Mutating a helical minibinder against ribosome-binding factor A

The site on ribosome-binding factor A from Aquificota posed a mixed chemical problem. Nonpolar side chains and exposed backbone groups lay between helices rich in charged residues, so a binder had to cover greasy surface without leaving polar groups unpaired.

Target sequence: MKGGHRIERLQELFKEEISRMLVEGRIKDPGVGFVTITKVEVTRDLSFATVYFSVMGSEEEKEETLHALERAAGYIQGQMGRSIRVRKIPRLRFKVDKNLEHSLRIGELLQKIREKK

Starting binder, 87 residues in three helices: MNLIERILIKSPKAARRIVRILRRAGASEEEIEEVIEQVLRHAMLQIRNVRYFQRRHGRGYGSEEYEEFYREFFRRFFEAEEEEEEE

In silico complex, binder last:
């Protein structure tokens, strides 16, 4: 039973660390929109971590954010290795979380209240 | 209590700004509620994400920390134009 919870705890640790980097502005890429991490799934052998995120904004802002996070993946992985003690720091993959999707219209309204060019 | 009232309690300046902008854009009351729901969902997730370990220390955090988080959340959300465009 306790062994089953270790993967879940690790996923929560990764989620927290990545979320802190975002909130503290440590990921400087200008393509990063207003991002919230929703879930982290790690393979059993620790080879990969899939980081699910949601963006408050247009479809264009979502795509820009995905590319920016992919560009920063090595940096994020490196920072996780300094903060979290595990046998292996997984490679990061990023995916938009479809469970928190909003309509195209709501995305356009979210963009308007942020007023990003 | 409806969603608009809930955000007004926690972040009255941000709430008024959101509603004002959306009404000028012609959004329906239903659309405004959906936008506010999305904003609140993201805020609650971010608070939960960055405070994961605090629950493990057995200490409760007062409303002052949540108020500070919401202030910073909306500062980041409106970052590009909040200070100079309001005048």
């Amino acid at each position: 039973m306790k062994g089953g919870h270790r993967i879940e705890r690790l996923q929560e640790l990764f989620k927290e660390e990545i979320s802190r980097m975002l909130v503290e502005g440590r990921i400087k890429d200008p393509g990063v929109g207003f991002v919230t991490i929703t879930k982290v799934e790690v393979t059993r052998d620790l080879s990969f971590a899939t980081v699910y995120f949601s963006v408050m904004g247009s479809e264009e802002e979502k795509e820009e954010t995905l590319h920016a996070l992919e560009r920063a993946a090595g940096y994020i992985q490196g920072q996780m290795g300094r903060s979290i003690r595990v046998r292996k720091i997984p490679r990061l993959r990023f995916k938009v979380d479809k469970n928190l999707e909003h309509s195209l219209r709501i995305g356009e309204l979210l963009q308007k209240i942020r007023e990003k060019k | 209590m409806n969603l608009i009232e809930r955000i007004l309690i926690k972040s009255p300046k941000a709430a008024r700004r959101i509603v004002r902008i959306l009404r000028r854009a012609g959004a329906s009351e239903e659309e405004i509620e959906e936008v506010i729901e999305q904003v609140l969902r993201h805020a609650m997730l971010q608070i939960r994400n960055v405070r994961y370990f605090q629950r493990r220390h057995g200490r409760g955090y007062g409303s002052e920390e949540y108020e500070e988080f919401y202030r910073e959340f909306f500062r980041r959300f409106f970052e590009a134009e909040e200070e100079e465009e309001e005048e």

All structures and binding outcomes below were computed, and none was measured. Mutations always refer to the binder, and the parent sequence means the best design at that point.

Mutant 1. Following N49F+F78L, the complex was predicted to be far less stable. In binder helix 2, N49 had hydrogen-bonded to target S19 and the backbone of target I37, while F78 in helix 3 had rested on target I113. No reliable pose emerged. Phenylalanine cannot make those side-chain hydrogen bonds, a plausible cause, although neither mutation was tested alone. Both were dropped.

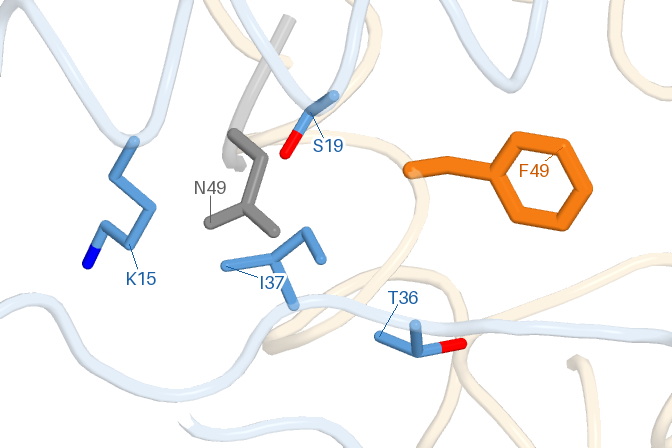
N49F laid onto the earlier pose, with the old side chain gray, the new one orange, and target K15, S19, T36 and I37 blue. In every panel, a dashed line is a polar contact in that particular model; the text counts only contacts that most of the models share.

Mutant 2. With R56M+F73I, predicted binding went down sharply, and the parent sequence stayed. Methionine removed a positive charge near target R9 but found no lasting partner, and isoleucine kept the contact with target F34. Elsewhere, hydrogen bonds to target S54 and R20 disappeared, which may have outweighed any relief from repulsion.

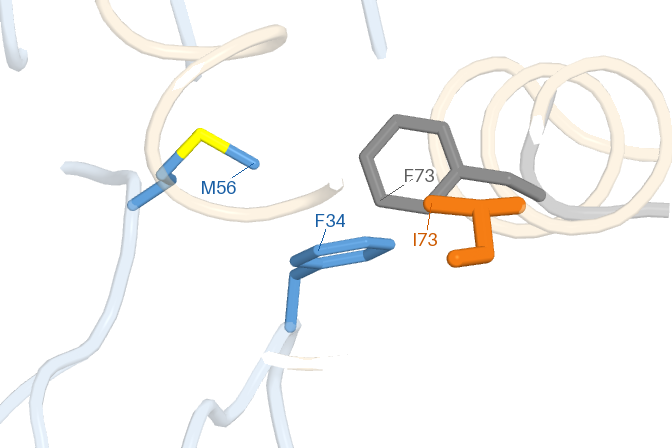
F73I beside target F34 and M56.

Mutant 3. Against the target, K10Q+S11A was predicted to perform better than the parent sequence, and replaced it. Neither helix 1 position had engaged the target consistently. Now the glutamine hydrogen-bonded to the backbone of target V23, and both new residues lay against target F34. The binder shifted, bringing its L3 and R6 onto target V23. An uncharged amide and a methyl group probably suited this nonpolar patch better than lysine and serine.

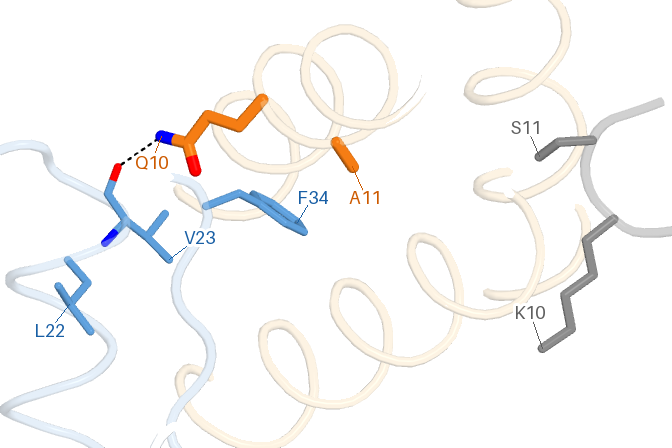
K10Q+S11A near target L22, V23 and F34, with the old binder laid onto the new pose.

Mutant 4. Following I21Y+E34N, the modelled complex was about equally stable, and neither mutation was kept. Tyrosine gave up the isoleucine's contacts with target L110 and I113, suggesting that these were dispensable. Binder position 34 had no persistent partner before or after.

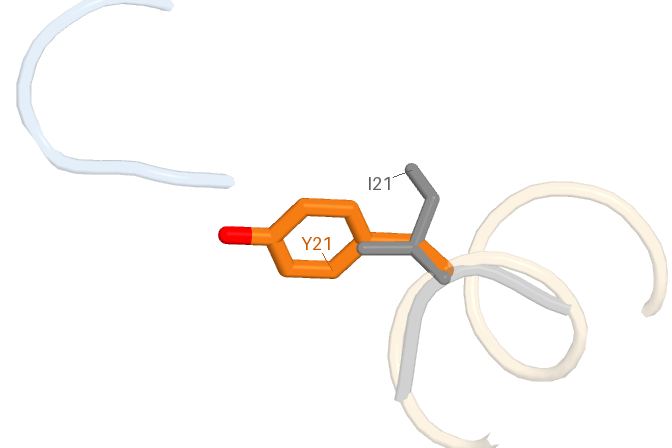
I21Y with the old binder laid onto the new pose and no target residue near enough to draw.

Mutant 5. Making V39A+L45I raised predicted binding, and both helix 2 mutations were carried forward. Alanine still touched target M56, while isoleucine kept target T36 and exchanged target T38 for L100. Binder H42 also gained a hydrogen bond to target T36. The reshaped nonpolar side chains may have seated the helix better against the target's strand.

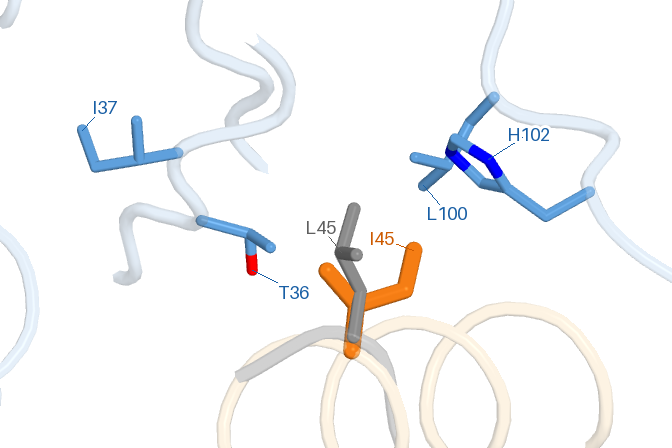
L45I among target T36, I37, L100 and H102, with the old binder laid onto the new pose.

Mutant 6. The Q38G+H42L+F53S variant outperformed the parent sequence in the prediction and took its place. Leucine gave up the histidine's hydrogen bond to target T36 but nestled against target T36, M56 and L104, a largely nonpolar setting. Serine hydrogen-bonded to target E16 through both side chain and backbone, where phenylalanine had by then no lasting contact. Binder position 38 only grazed the target in either form. The leucine and serine both looked helpful, but the three contributions could not be separated.

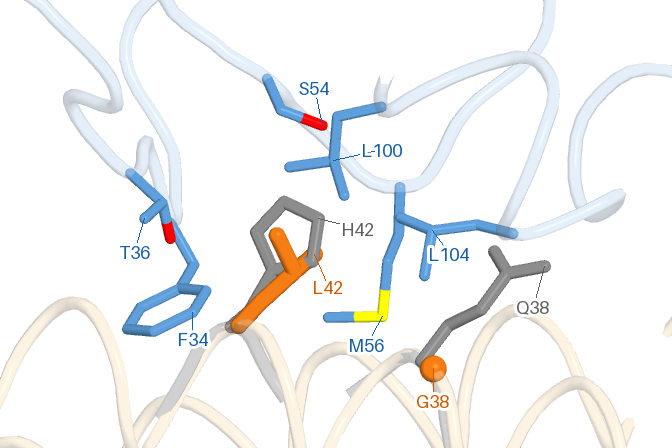
H42L+Q38G near target T36, S54, M56 and L104, with the old binder laid onto the new pose.

Mutant 7. Following V35A+Y52A+E87Q, the computed complex was less stable, and the set was discarded. Binder Y52 had spanned target E12, L13 and E16, whereas alanine reached only E16 and lost the backbone hydrogen bond to it. Binder A35 merely brushed target I106, against which valine had packed. Position 87 of the binder stayed uninvolved, so the two truncations were the likelier cause.

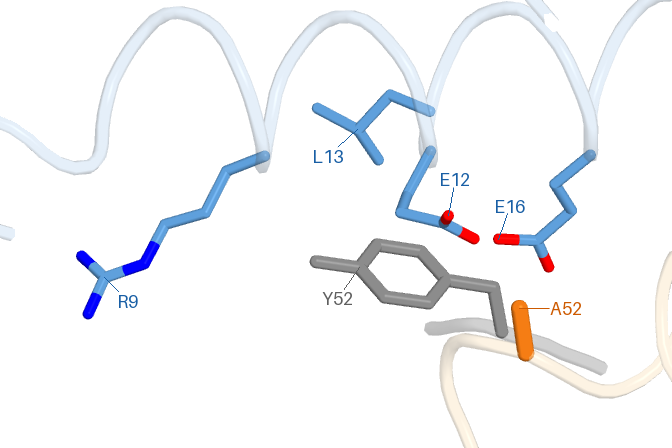
Y52A facing target R9, E12, L13 and E16.

Mutant 8. With E33Q+E81D, expected binding stayed put, as did the parent sequence. Neither position held a contact with the target before or after, which probably explained why removing one charge and shortening another side chain mattered little.

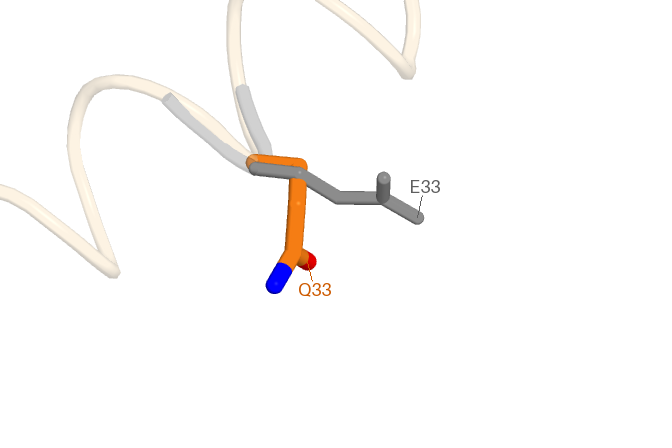
E33Q, with no target residue close enough to draw.

Mutant 9. Against the target, A11Q+V35P was predicted to do worse than the parent sequence and was set aside. Glutamine only skimmed target F34, where alanine had fitted closely. Proline still met target I106, but it lacks a backbone amide hydrogen and may have strained binder helix 2. The salt bridge from binder E31 to target K112 also vanished.

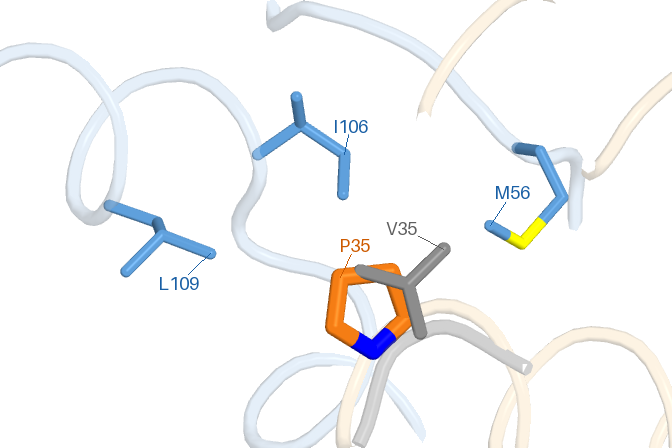
V35P near target M56, I106 and L109.

Mutant 10. Following A25T+R41K, predicted stability was essentially unchanged, and the parent sequence stood. Threonine sat against target I113 as alanine had. Lysine preserved the arginine's charge but not its hydrogen bond to target S103, so that bond appeared to contribute little.

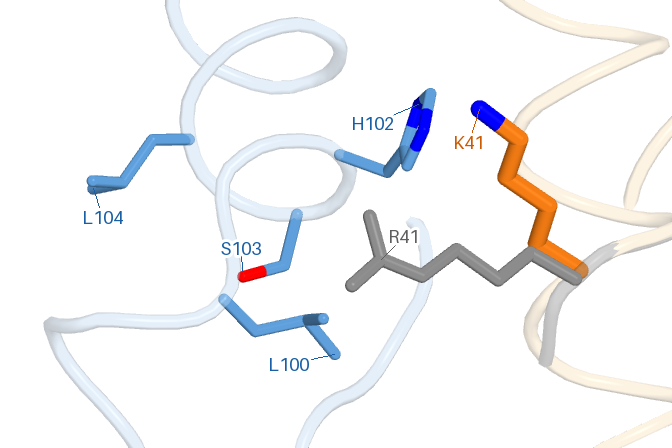
R41K beside target L100, H102, S103 and L104.

Mutant 11. Introducing L22Q+A39R+Y52A lowered predicted binding greatly, and none was retained. Glutamine lost the leucine's nonpolar contacts with target L109 and I113, and alanine again surrendered most of the tyrosine's reach. Arginine hydrogen-bonded to the backbone of target V55, but the pose moved and binder I18 left target M56 and L110. Lost packing and crowding by the arginine could both have contributed.

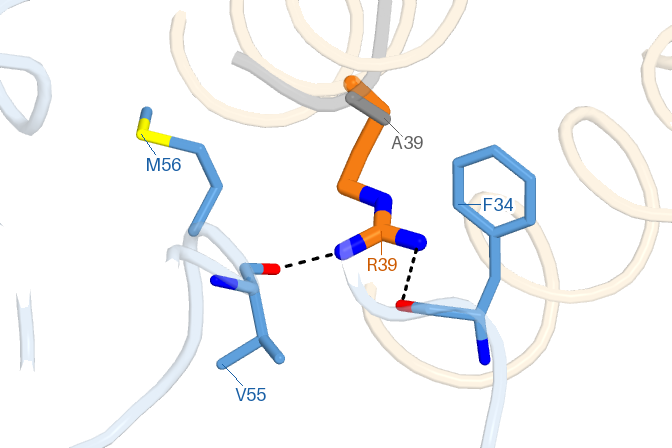
A39R near target F34, V55 and M56, with the old binder laid onto the new pose.

Mutant 12. In the model, I9V+A14S+I18V performed on par with the parent sequence and was not adopted. Binder V18 retained the contacts with target M56 and L110, and binder S14 met target M56 more fully than alanine had. Binder position 9 remained outside the interface. These small changes apparently preserved the fit of helix 1.

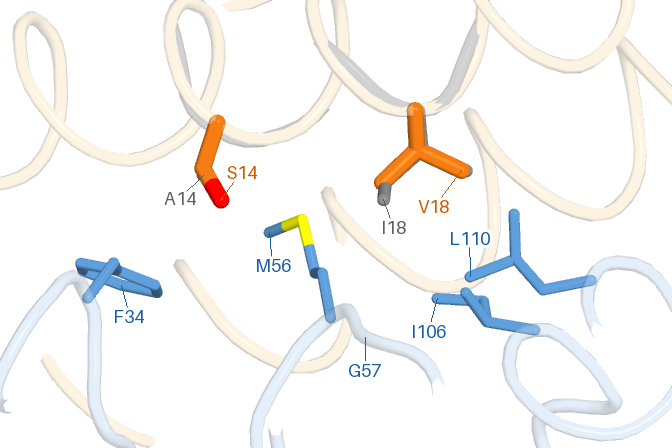
I18V+A14S near target F34, M56, I106 and L110.

Mutant 13. Following A39Q+R41Y+A80L, the complex was computed to be about as stable, leaving the parent sequence in place. Glutamine stayed against target M56, suggesting room for a longer, flexible side chain. Tyrosine traded the arginine's hydrogen bond to target S103 for contact with target H102. Binder position 80 found no partner in either form.

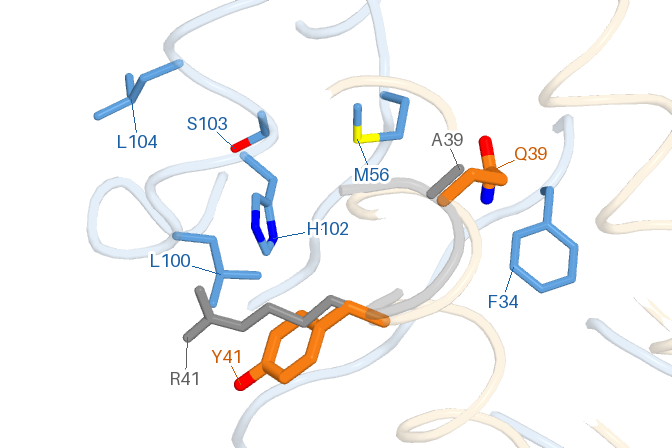
R41Y+A39Q near target M56, H102, S103 and L104.

Mutant 14. With Q10Y+L42I+I45P, predicted binding fell steeply, and the mutant was dropped. Binder Q10 had bonded to the backbone of target V23, and binder L42 and I45 had both covered target T36. The mutant could not be placed with confidence, so its contacts were unknown. Proline within helix 2 was a reasonable suspect, as was loss of the glutamine's amide.

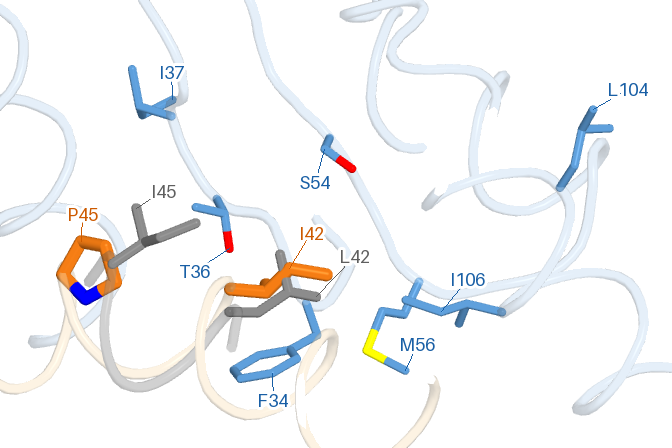
L42I+I45P near target T36, I37, M56 and L104.

Mutant 15. Against the target, A27E+R51L was predicted to roughly match the parent sequence, which was retained. The glutamate, in a binder loop, formed new salt bridges with target K112 and K116, while leucine grazed target E16 as arginine had. The added contacts brought no evident benefit, perhaps because exposed charges are already well satisfied by water.

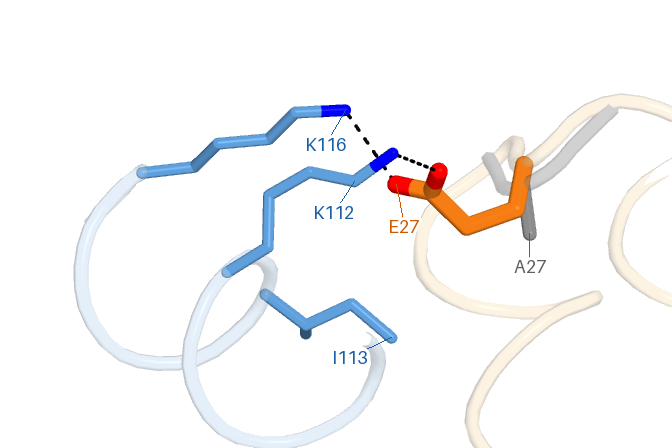
A27E beside target K112, I113 and K116.

Mutant 16. Following A39Y+Q46F, the modelled complex was much less stable, and both mutations were rejected. Binder A39 had lain against target M56, and binder Q46 had touched target V23 and hydrogen-bonded to the backbone of target V35. No dependable pose remained. The rings may have been too bulky, and phenylalanine could not replace the amide's bond.

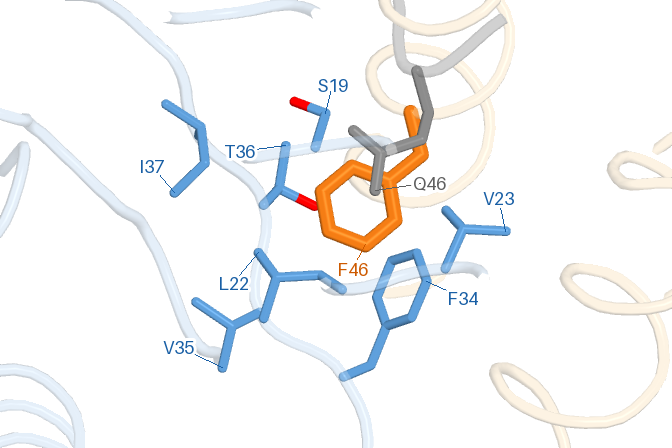
Q46F among target S19, V23, F34, V35 and T36.

Mutant 17. With I18V+E31K+R51L, expected binding held about level, and the parent sequence was kept. Valine retained target M56 but not L110, and leucine again only brushed target E16. Lysine lost the glutamate's contact with target L109 and its salt bridge to target K112, suggesting that this charge pair was not essential.

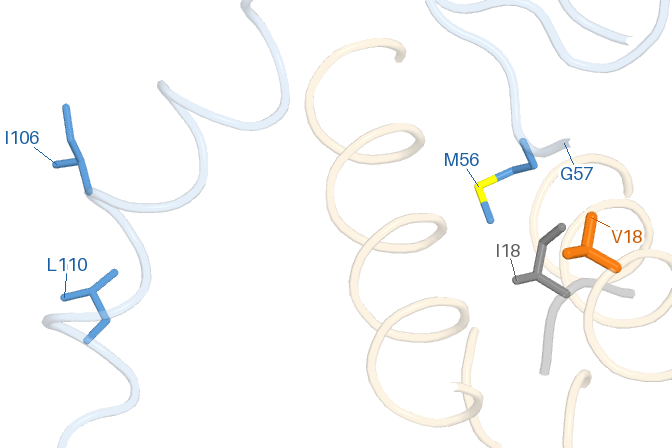
I18V near target M56, G57, I106 and L110.

The best design was mutant 6, which carried K10Q+S11A+Q38G+V39A+H42L+L45I+F53S. It was predicted to bind far better than the starting binder, with a confidently modelled interface.

Final sequence: MNLIERILIQAPKAARRIVRILRRAGASEEEIEEVIEGALRLAMIQIRNVRYSQRRHGRGYGSEEYEEFYREFFRRFFEAEEEEEEE

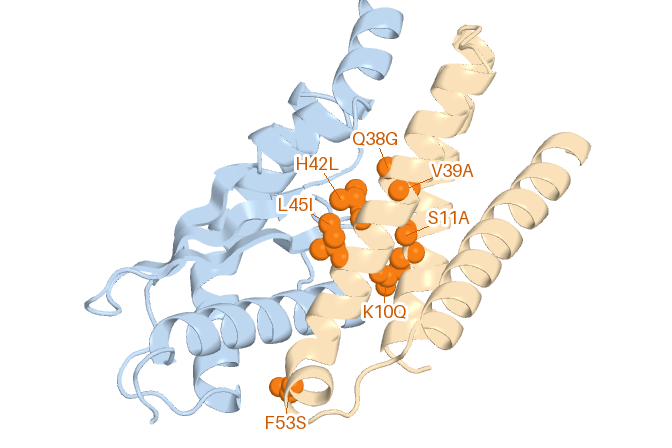
The whole final complex, with the target pale blue, the binder pale orange and the side chains that differ from the start as orange spheres.

Because mutations came in groups, the preferences at single positions were inferences. The predictions favored binder amides at Q10, Q46 and N49, paired with the target backbone at V23, V35 and I37, respectively. Beside these they favored compact nonpolar side chains: binder A11 on target F34, and binder A39, L42 and I45 across target M56, L104 and T36. Binder L22 and V35 extended that cover to target I106, L109 and I113, while aromatic Y52 and small, polar S53 of the binder engaged the target helix around E16.

Adding or removing peripheral salt bridges made little predicted difference. The changes to avoid were those found in the mutants predicted to be weaker, chiefly aromatic rings in place of the three amides, proline in helix 2, arginine or tyrosine at binder position 39, and loss of nonpolar bulk at binder positions 22, 35 and 52.